Client: The target is a transcriptional regulator, possibly just one domain of it.

Target sequence: MQVPLYQAKAEFFRMLGHPARIRVLELLQHGPVPVRDLLADIEIEPSSLSQQLAVLRRAGIVVSTREGSTVKYELAGGDVAELLRSARRILTELLAGRNQLLAELQQTDISPPRGRAAASPSAGSGHRTV

Starting binder sequence: SEEEEALQELLIGFLEFFLSLLVKAGAASDSSLFESFESQAEPAFADFFDEAKDFVRRNGPPISDDELERALQRLKEVFFRFLERRRRQ

Predicted complex (target, then binder):
């Protein structure tokens, strides 16, 4: 059984919305962002981004502000930000458990542990077991 | 690795599915359209759950069905809690 990953990916995402919408919301978490900066970070056509922003604005998820010839977008409110943060936390926790298990298995292969500046003995390798 | 890519794809897929439902829920701000949307969202979650489990089984890391199911149920609860708040506002 071998459905190629790119084919499985295409079928899975067929049920989903436009992936650019997720990236837009991630960029907006830090405050208002001009449309040109969203375009610079997201690699889609400007007309497609404009359509996604209009959908999000109409749905009450984002709001726009005009400053001269510049249009900026931001999240509509704290409830939207809270929702996105909660969803990300749930999925990140699932990934973190997977990554910890993978890191422990790889330590028997001399793979260096990544990014554990505050490495806890309880999360450490066999050399740090207590 | 191929497993790490699959898990990352699953994460992106969850967020995109979640957002697409939020967009549809926002577009149906009328109370009667909102109730119709809720009844349609349950099958969409069921389909998403099935696709996510199948995807992980074929391409993903050794995440148990129970762990994945719990995360998916929490995501569903987050979504409906958000809908409930917006309906009351």
């Amino acid at each position: 059984m071998q459905v190629p990953l790119y084919q499985a990916k295409a079928e899975f995402f067929r049920m989903l919305g436009h992936p650019a919408r997720i990236r837009v919301l991630e960029l907006l978490q830090h405050g208002p962002v001009p449309v040109r900066d969203l375009l610079a970070d997201i690699e889609i056509e400007p007309s497609s981004l404009s359509q996604q922003l209009a959908v999000l604005r109409r749905a009450g998820i984002v709001v726009s502000t005009r400053e001269g010839s510049t249009v900026k977008y931001e999240l509509a409110g704290g409830d939207v930000a809270e929702l996105l943060r909660s969803a990300r936390r749930i999925l990140t926790e699932l990934l973190a458990g997977r990554n910890q298990l993978l890191a422990e298995l790889q330590q028997t292969d001399i793979s260096p542990p990544r990014g554990r500046a505050a490495a806890s003995p309880s999360a450490g390798s066999g050399h740090r077991t207590v | 690795s191929e497993e790490e890519e699959a898990l990352q794809e699953l994460l992106i897929g969850f967020l995109e599915f979640f957002l697409s439902l939020l967009v549809k829920a926002g577009a149906a701000s009328d109370s009667s359209l909102f109730e119709s949307f809720e009844s349609q969202a349950e099958p969409a979650f069921a389909d998403f759950f099935d696709e996510a489990k199948d995807f992980v089984r074929r391409n993903g890391p050794p995440i148990s069905d129970d762990e994945l199911e719990r995360a998916l149920q929490r995501l569903k609860e987050v979504f409906f809690r958000f809908l409930e708040r917006r309906r009351r506002q």

Consultant: All structures and binding effects discussed here are predicted by computation, not measured.

Client: The first trial changes the binder's L to H at position 11 and L to F at position 75. What happens?

Consultant: Predicted binding is weaker, so the starting design remains the baseline. Binder L11, in the first helix, and L75, in the third, both rest against target L91, and L75 also reaches A87 and I90. The variant cannot be placed reliably. A polar histidine or a bulkier ring may fit this hydrophobic patch poorly.

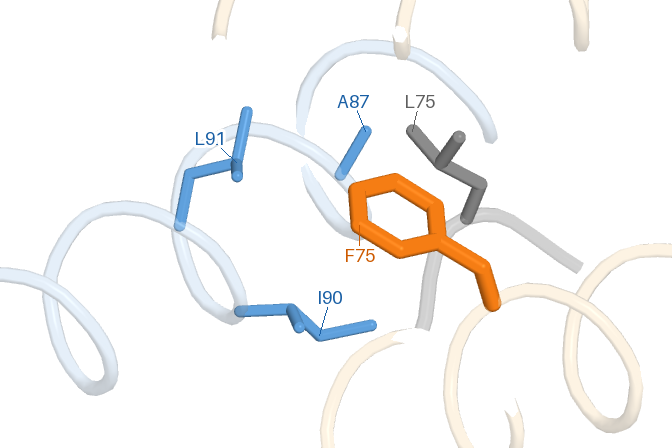
L to F at position 75 near target A87, I90 and L91, with the old side chain gray, the new one orange and target residues blue. Only one of the repeated predictions is pictured each time, with dashes for its possible hydrogen bonds; the text counts only contacts that most of the models share.

Client: What about F to Y at position 14 with R to A at position 86?

Consultant: That pair is predicted to be very damaging. In the baseline, binder F14 lies against target L91, while binder R86 hydrogen-bonds to the backbone of target A59. Tyrosine adds a hydroxyl to a greasy contact and alanine cannot make the side-chain bond. Either might matter, but the variant's position is too uncertain to tell.

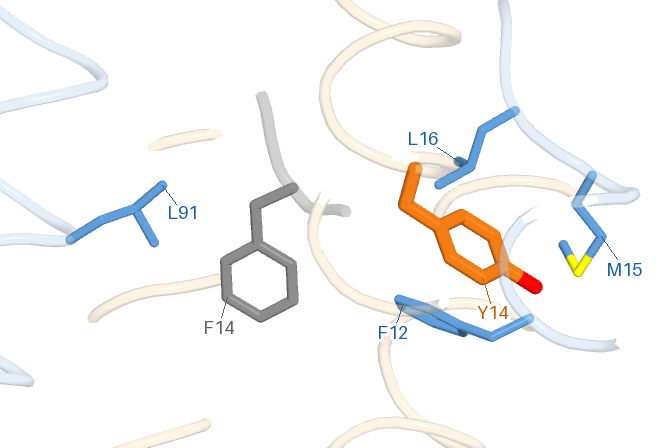
F to Y at position 14, overlaid on the earlier pose, with target F12, M15, L16 and L91.

Client: Suppose we change F to K at position 14 and L to M at position 22.

Consultant: The variant is predicted to bind much more weakly, with no dependable arrangement on the target. Lysine brings a charge to the contact with target L91, and methionine replaces a leucine touching target I61 and L83. Both replacements of binder F14 add polarity, which may be unwelcome there, though neither comes alone.

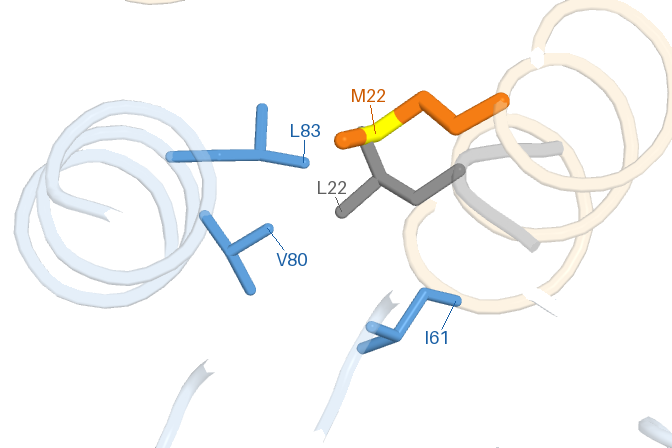
L to M at position 22, with target I61, V80 and L83.

Client: How about G to I at position 13, F to I at position 48 and R to S at position 86?

Consultant: Together they are predicted to be harmful. Binder G13 and F48, the latter in the second helix, have no consistent target contact in the baseline, while serine is probably too short for R86's bond to target A59. Altered packing within the binder is also possible, since no trustworthy complex emerges to settle it.

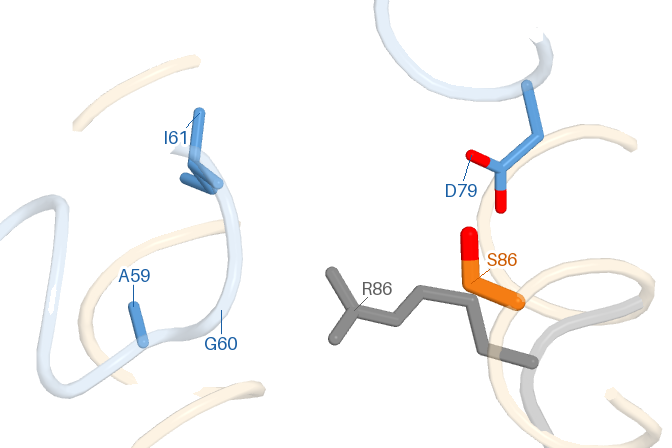
R to S at position 86, overlaid on the earlier pose, with target A59, G60, I61 and D79.

Client: And L to Q at position 10 with F to M at position 48?

Consultant: Predicted binding is much weaker, and the placement becomes unreliable. Neither original residue touches the target consistently, so the contacts do not explain this. These hydrophobic side chains may help hold the binder's helices together.

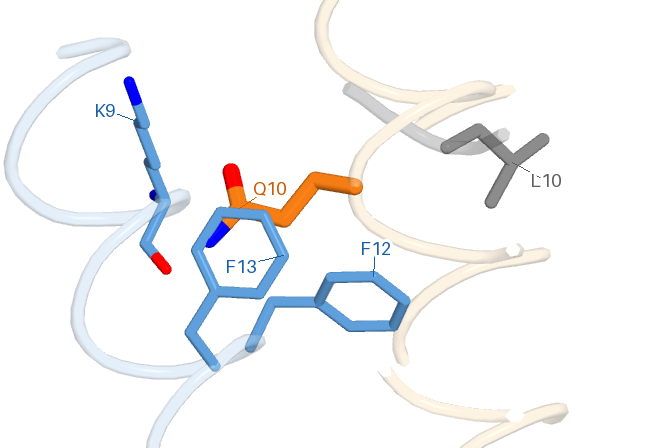
L to Q at position 10, overlaid on the earlier pose, with target K9, F12 and F13.

Client: What follows from L to Q at position 15, F to L at position 18 and I to V at position 63?

Consultant: Predicted binding is stronger, and all three substitutions enter the baseline. Binder L15 lay against target I22, whereas Q15 meets target L84 and hydrogen-bonds to its backbone, something a leucine side chain cannot do. The smaller L18 keeps target L83 but gives up A87, and V63, in a loop, still touches target L94. The binder also shifts, losing the salt bridge from its E3 to target R98. The new hydrogen bond is a plausible contributor, but its effect is not isolated.

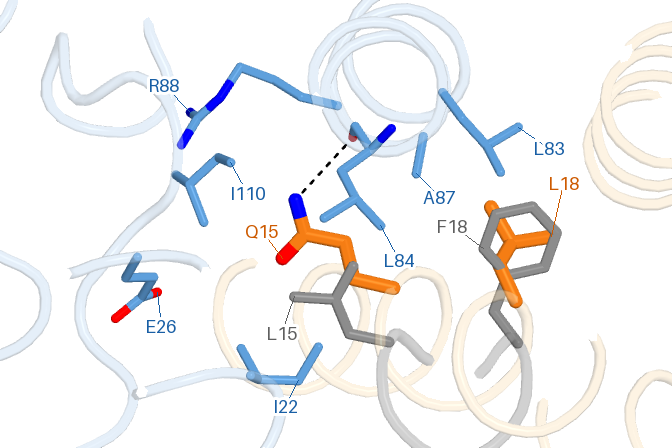
L to Q at position 15 and F to L at position 18, with target I22, L83, L84 and A87 among the residues drawn.

Client: Take Q to M at position 8 and A to Q at position 71.

Consultant: These are predicted to be strongly harmful, leaving no reliable model of the complex. Binder Q8 only grazes target L105, but binder A71 sits against target L94. A longer, polar glutamine may be hard to accommodate beside that leucine.

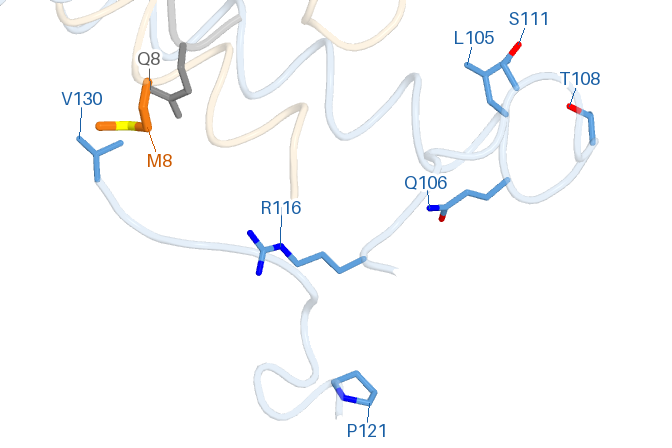
Q to M at position 8, with target L105, Q106 and T108 among the residues drawn.

Client: What of G to M at position 13, R to D at position 74 and R to N at position 86?

Consultant: This version is predicted to bind more weakly. Binder D74 still touches target I90 but loses arginine's salt bridge to E93. In this baseline, binder R86 bonds to the backbone of target G60 and pairs with D79, whereas asparagine only brushes D79. M13 finds no lasting contact, and the binder moves. Removing positive charges beside acidic target residues is a likely cost.

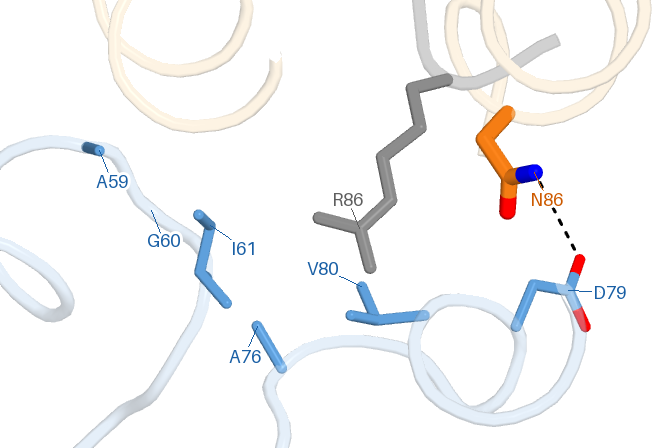
R to N at position 86, with target A59, G60, I61, A76, D79 and V80.

Client: How do V to I at position 23 and F to V at position 82 fare?

Consultant: They are predicted to be advantageous, and both are carried forward. Binder V23 touched target V55, and the longer isoleucine also reaches R21, A59 and I61. Binder V82 retains target D79 and L83 while letting go of V80, and binder R85 gains a salt bridge to target E82. Fuller filling of the largely nonpolar site around V55 may help, although the two substitutions share the credit.

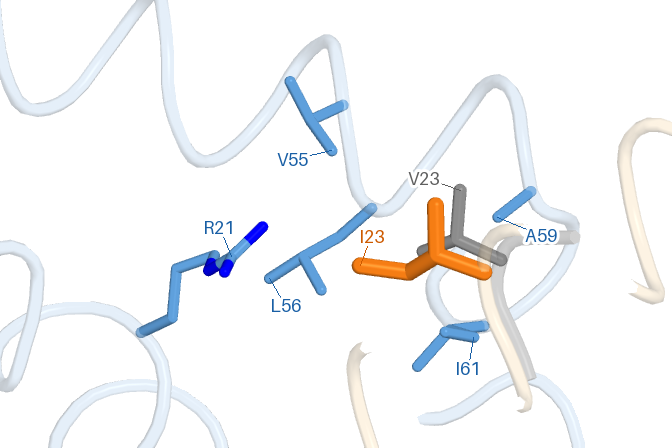
V to I at position 23, with target R21, V55, L56, A59 and I61.

Client: What about R to E at position 81 and R to T at position 86?

Consultant: Predicted binding is weaker. Binder R81 forms a salt bridge with target E82, and binder R86 with target D79. Glutamate loses its contact and threonine scarcely reaches D79. Binder R85 picks up D79 as the binder shifts, but this acidic stretch seems to prefer the more positive partner.

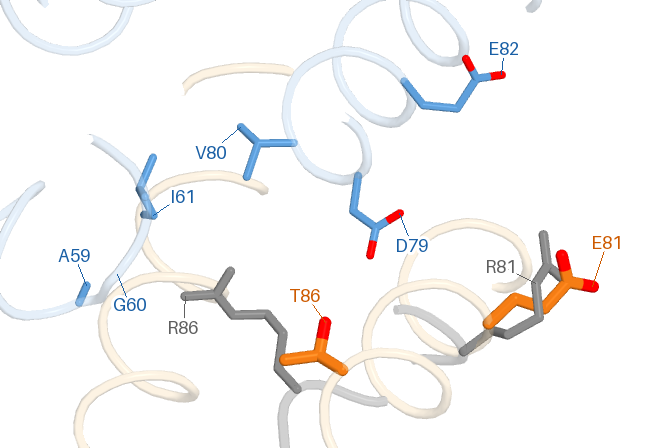
R to T at position 86 and R to E at position 81, with target D79 and E82 among the residues drawn.

Client: Consider F to G at position 17 and L to I at position 68.

Consultant: The design is predicted to bind more tightly and becomes the baseline. Binder F17 had no regular target contact, G17 just skims target L16, and position 68 stays at the edge of target L94. The larger differences lie elsewhere as the binder resettles: its Q8 hydrogen-bonds to target R88, L10 moves from target L91 to F13, and I12 meets target I22. Removing the ring may let the first helix seat differently, but that is an inference from a paired change.

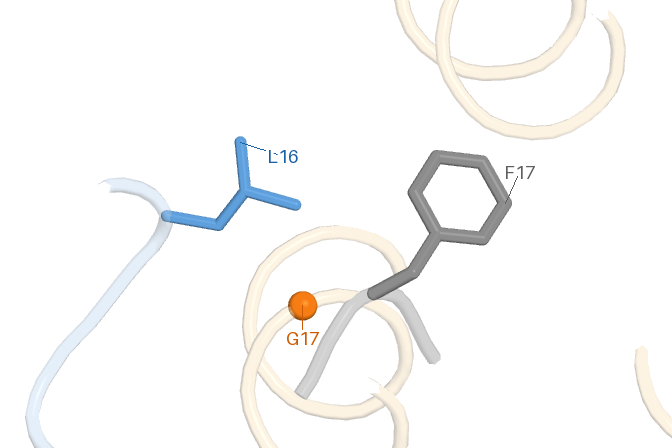
F to G at position 17 near target L16, with the old binder overlaid on the new pose.

Client: And Q to L at position 15 with E to F at position 51?

Consultant: Predicted binding is far weaker, with no convincing placement. Binder Q15 touches target I22 and L84, and restoring leucine removes its hydrogen bond to the L84 backbone. That fits a role for glutamine, but binder E51 lies against target F12, where a bulky ring could also interfere.

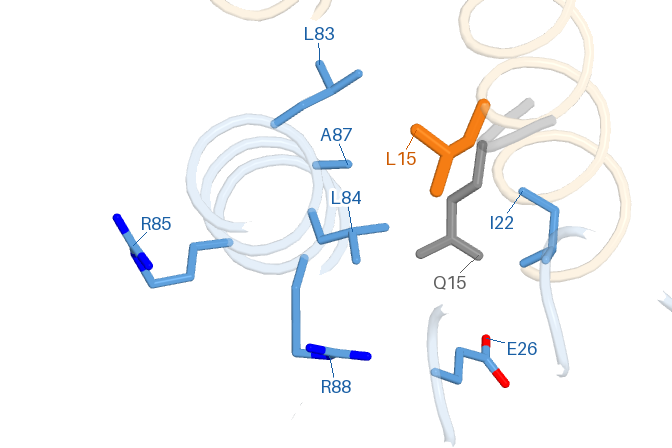
Q to L at position 15, with target I22, L84 and R88 among the residues drawn.

Client: What happens with P to I at position 61 and V to A at position 78?

Consultant: The pair is predicted to be severely damaging. Binder P61, in the loop, nestles against target L94 and G97, and isoleucine loses that hold. Alanine hardly reaches target L83 and S86, which binder V78 covered. The binder shifts, and its Q8, L10 and I12 lose their recently gained contacts. Both loop rigidity and valine's bulk may matter.

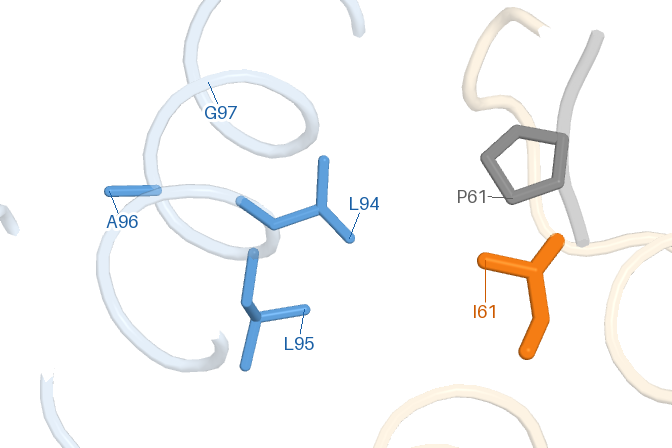
P to I at position 61, with target L94, L95, A96 and G97.

Client: How about E to F at position 2 and Q to E at position 15?

Consultant: That is predicted to be harmful. Binder position 2 has no stable contact either way. E15 keeps target I22 and L84 and gains a salt bridge to R88, but loses the backbone hydrogen bond and sits near the like-charged target E26. Binder Q8 also loses its bond to R88. Glutamine can donate a hydrogen bond where glutamate and leucine cannot, which may explain the preference.

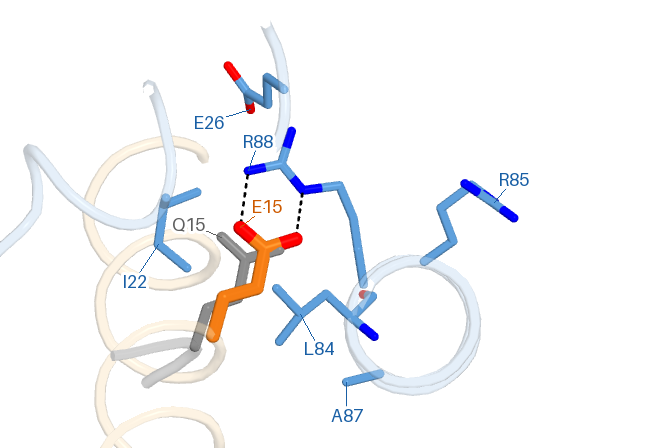
Q to E at position 15, with target I22, E26, L84, R85, A87 and R88.

Client: Suppose L to V at position 11, E to I at position 16 and E to Q at position 67.

Consultant: The result is predicted to bind far more weakly. Binder E16 forms a salt bridge with target R21 and a hydrogen bond to the H18 backbone, while isoleucine keeps only the contact with target I22. The shorter V11 retains target L91 but loses R88, and position 67 remains marginal beside target L94. The binder moves, and the lost polar anchoring is a likely contributor.

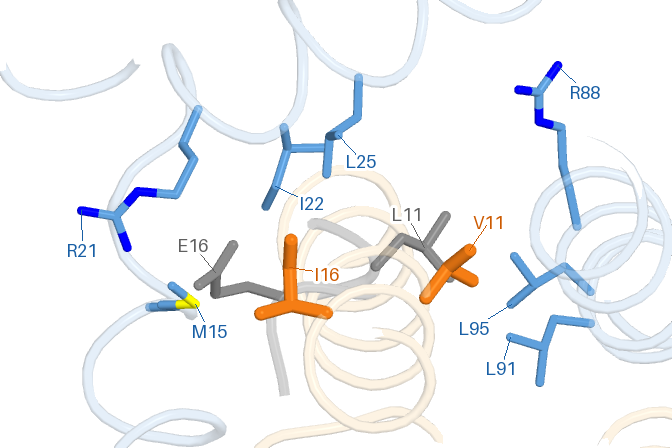
E to I at position 16 and L to V at position 11, with target R21, I22, R88 and L91 among the residues drawn.

Client: What of A to L at position 6 and R to W at position 74?

Consultant: These are predicted to be very harmful, and the complex cannot be modelled with confidence. Binder A6 sits against target Y6, where leucine may be too large. Binder R74 lies along target I90 and pairs with E93. Tryptophan, like aspartate earlier, cannot supply that positive charge.

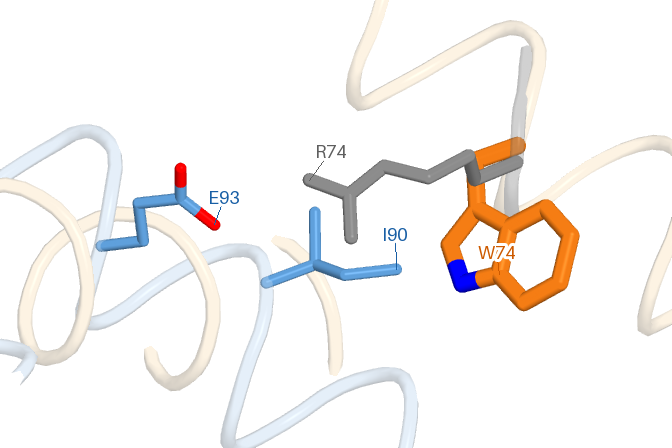
R to W at position 74, overlaid on the earlier pose, with target I90 and E93.

Client: And V to I at position 56 with A to V at position 71?

Consultant: Predicted binding is weaker. Binder position 56 trades target L94 for L95, and V71 adds target I90 to its contact with L94. However, binder F14 loses target A87, E51 loses target F12 and L75 loses target S86. Extra bulk near L94 may disturb the broader fit, consistent with the earlier glutamine at position 71.

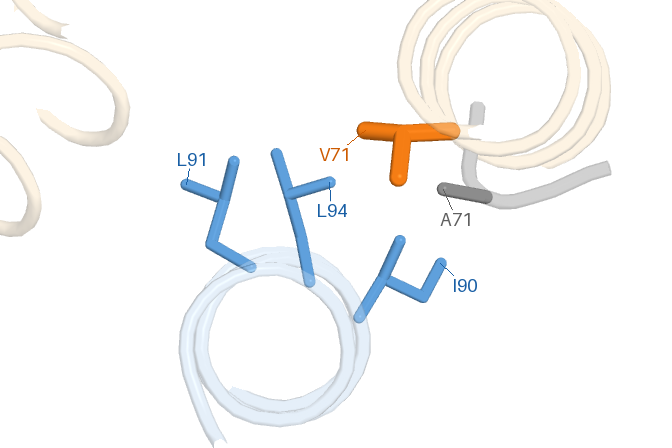
A to V at position 71, with target I90, L91 and L94.

Client: What about L to N at position 7 and R to L at position 86?

Consultant: The pair is predicted to be tolerated, with about the same binding, and the baseline is kept. Binder N7 loses leucine's contact with target L95. L86 rests against target G60 in place of arginine's bond to the A59 backbone. As the binder shifts, its E51 gains a salt bridge to target K9 while R74 loses the one to E93. Gains may offset losses, so R86 does not appear indispensable.

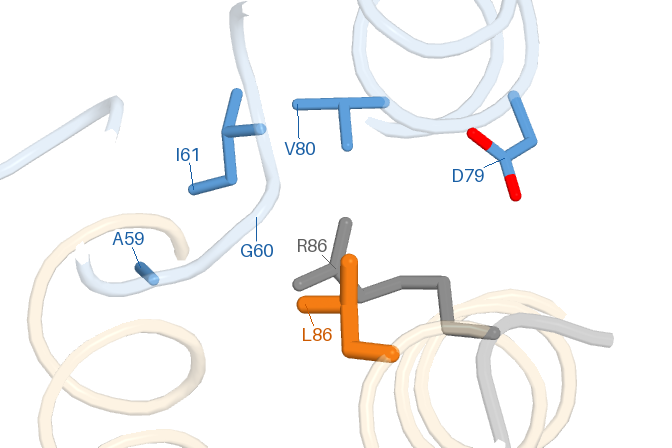
R to L at position 86, with target A59, G60, I61, D79 and V80.

Client: How do F to L at position 55 and R to Y at position 85 fare?

Consultant: They are predicted to be highly damaging, with no credible placement. Binder F55 spans target K9 and L95, a reach leucine may lack. Binder R85 only brushes target D79, though tyrosine also removes a positive charge near that acidic surface. The two effects cannot be separated.

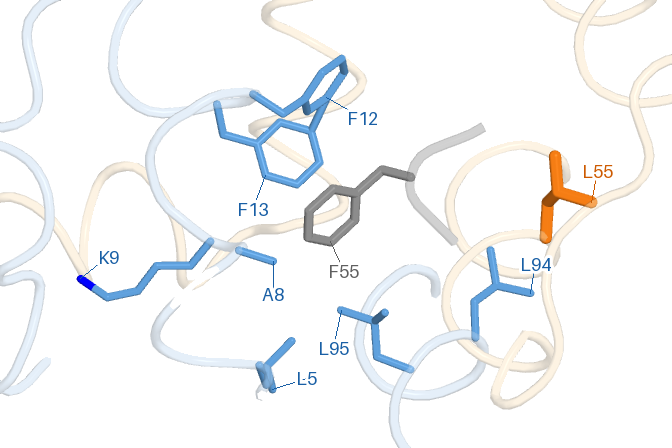
F to L at position 55, overlaid on the earlier pose, with target K9, F12, F13 and L95 among the residues drawn.

Client: Which design is best overall?

Consultant: The baseline reached in trial 11, which is predicted to bind much more tightly than the start and has a confidently modelled interface. It carries Q15, G17, L18, I23, V63, I68 and V82.

Final binder sequence: SEEEEALQELLIGFQEGLLSLLIKAGAASDSSLFESFESQAEPAFADFFDEAKDFVRRNGPPVSDDEIERALQRLKEVFFRVLERRRRQ

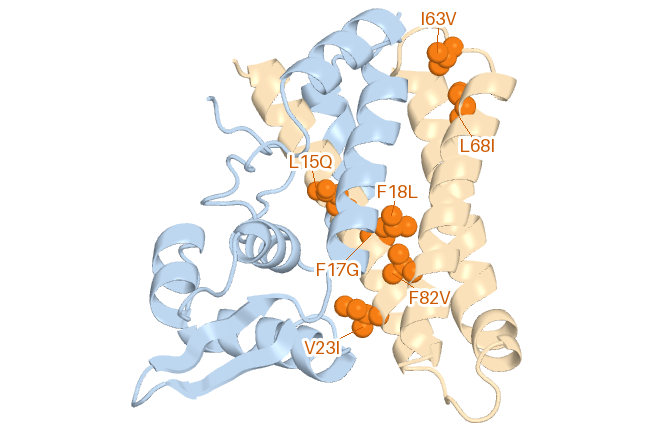
The final complex, with the target pale blue, the binder pale orange and side chains that differ from the start as orange spheres.

Client: What does this target want from a binder?

Consultant: The predictions favor hydrophobic coverage of target L83, A87, I90, L91, L94 and L95, supplied by binder L11, F14, F55, L75, V78 and the loop's P61. They also favor isoleucine at binder position 23, against target V55, A59 and I61, and small residues at binder positions 6, 17 and 71.

Around that surface, they favor matched polar groups: binder Q15 for the backbone of target L84, binder Q8 for target R88, binder E16 for target R21 and the H18 backbone, and binder R74 for target E93. Positive charge near target D79 and E82 generally suits, although binder position 86 has some latitude.

They disfavor added polarity against target L91, extra bulk at binder position 71, acidic side chains facing target E26, E82 or E93, and shrinking binder positions 11, 55 or 78. Because every trial combines substitutions, each single-position preference remains an inference.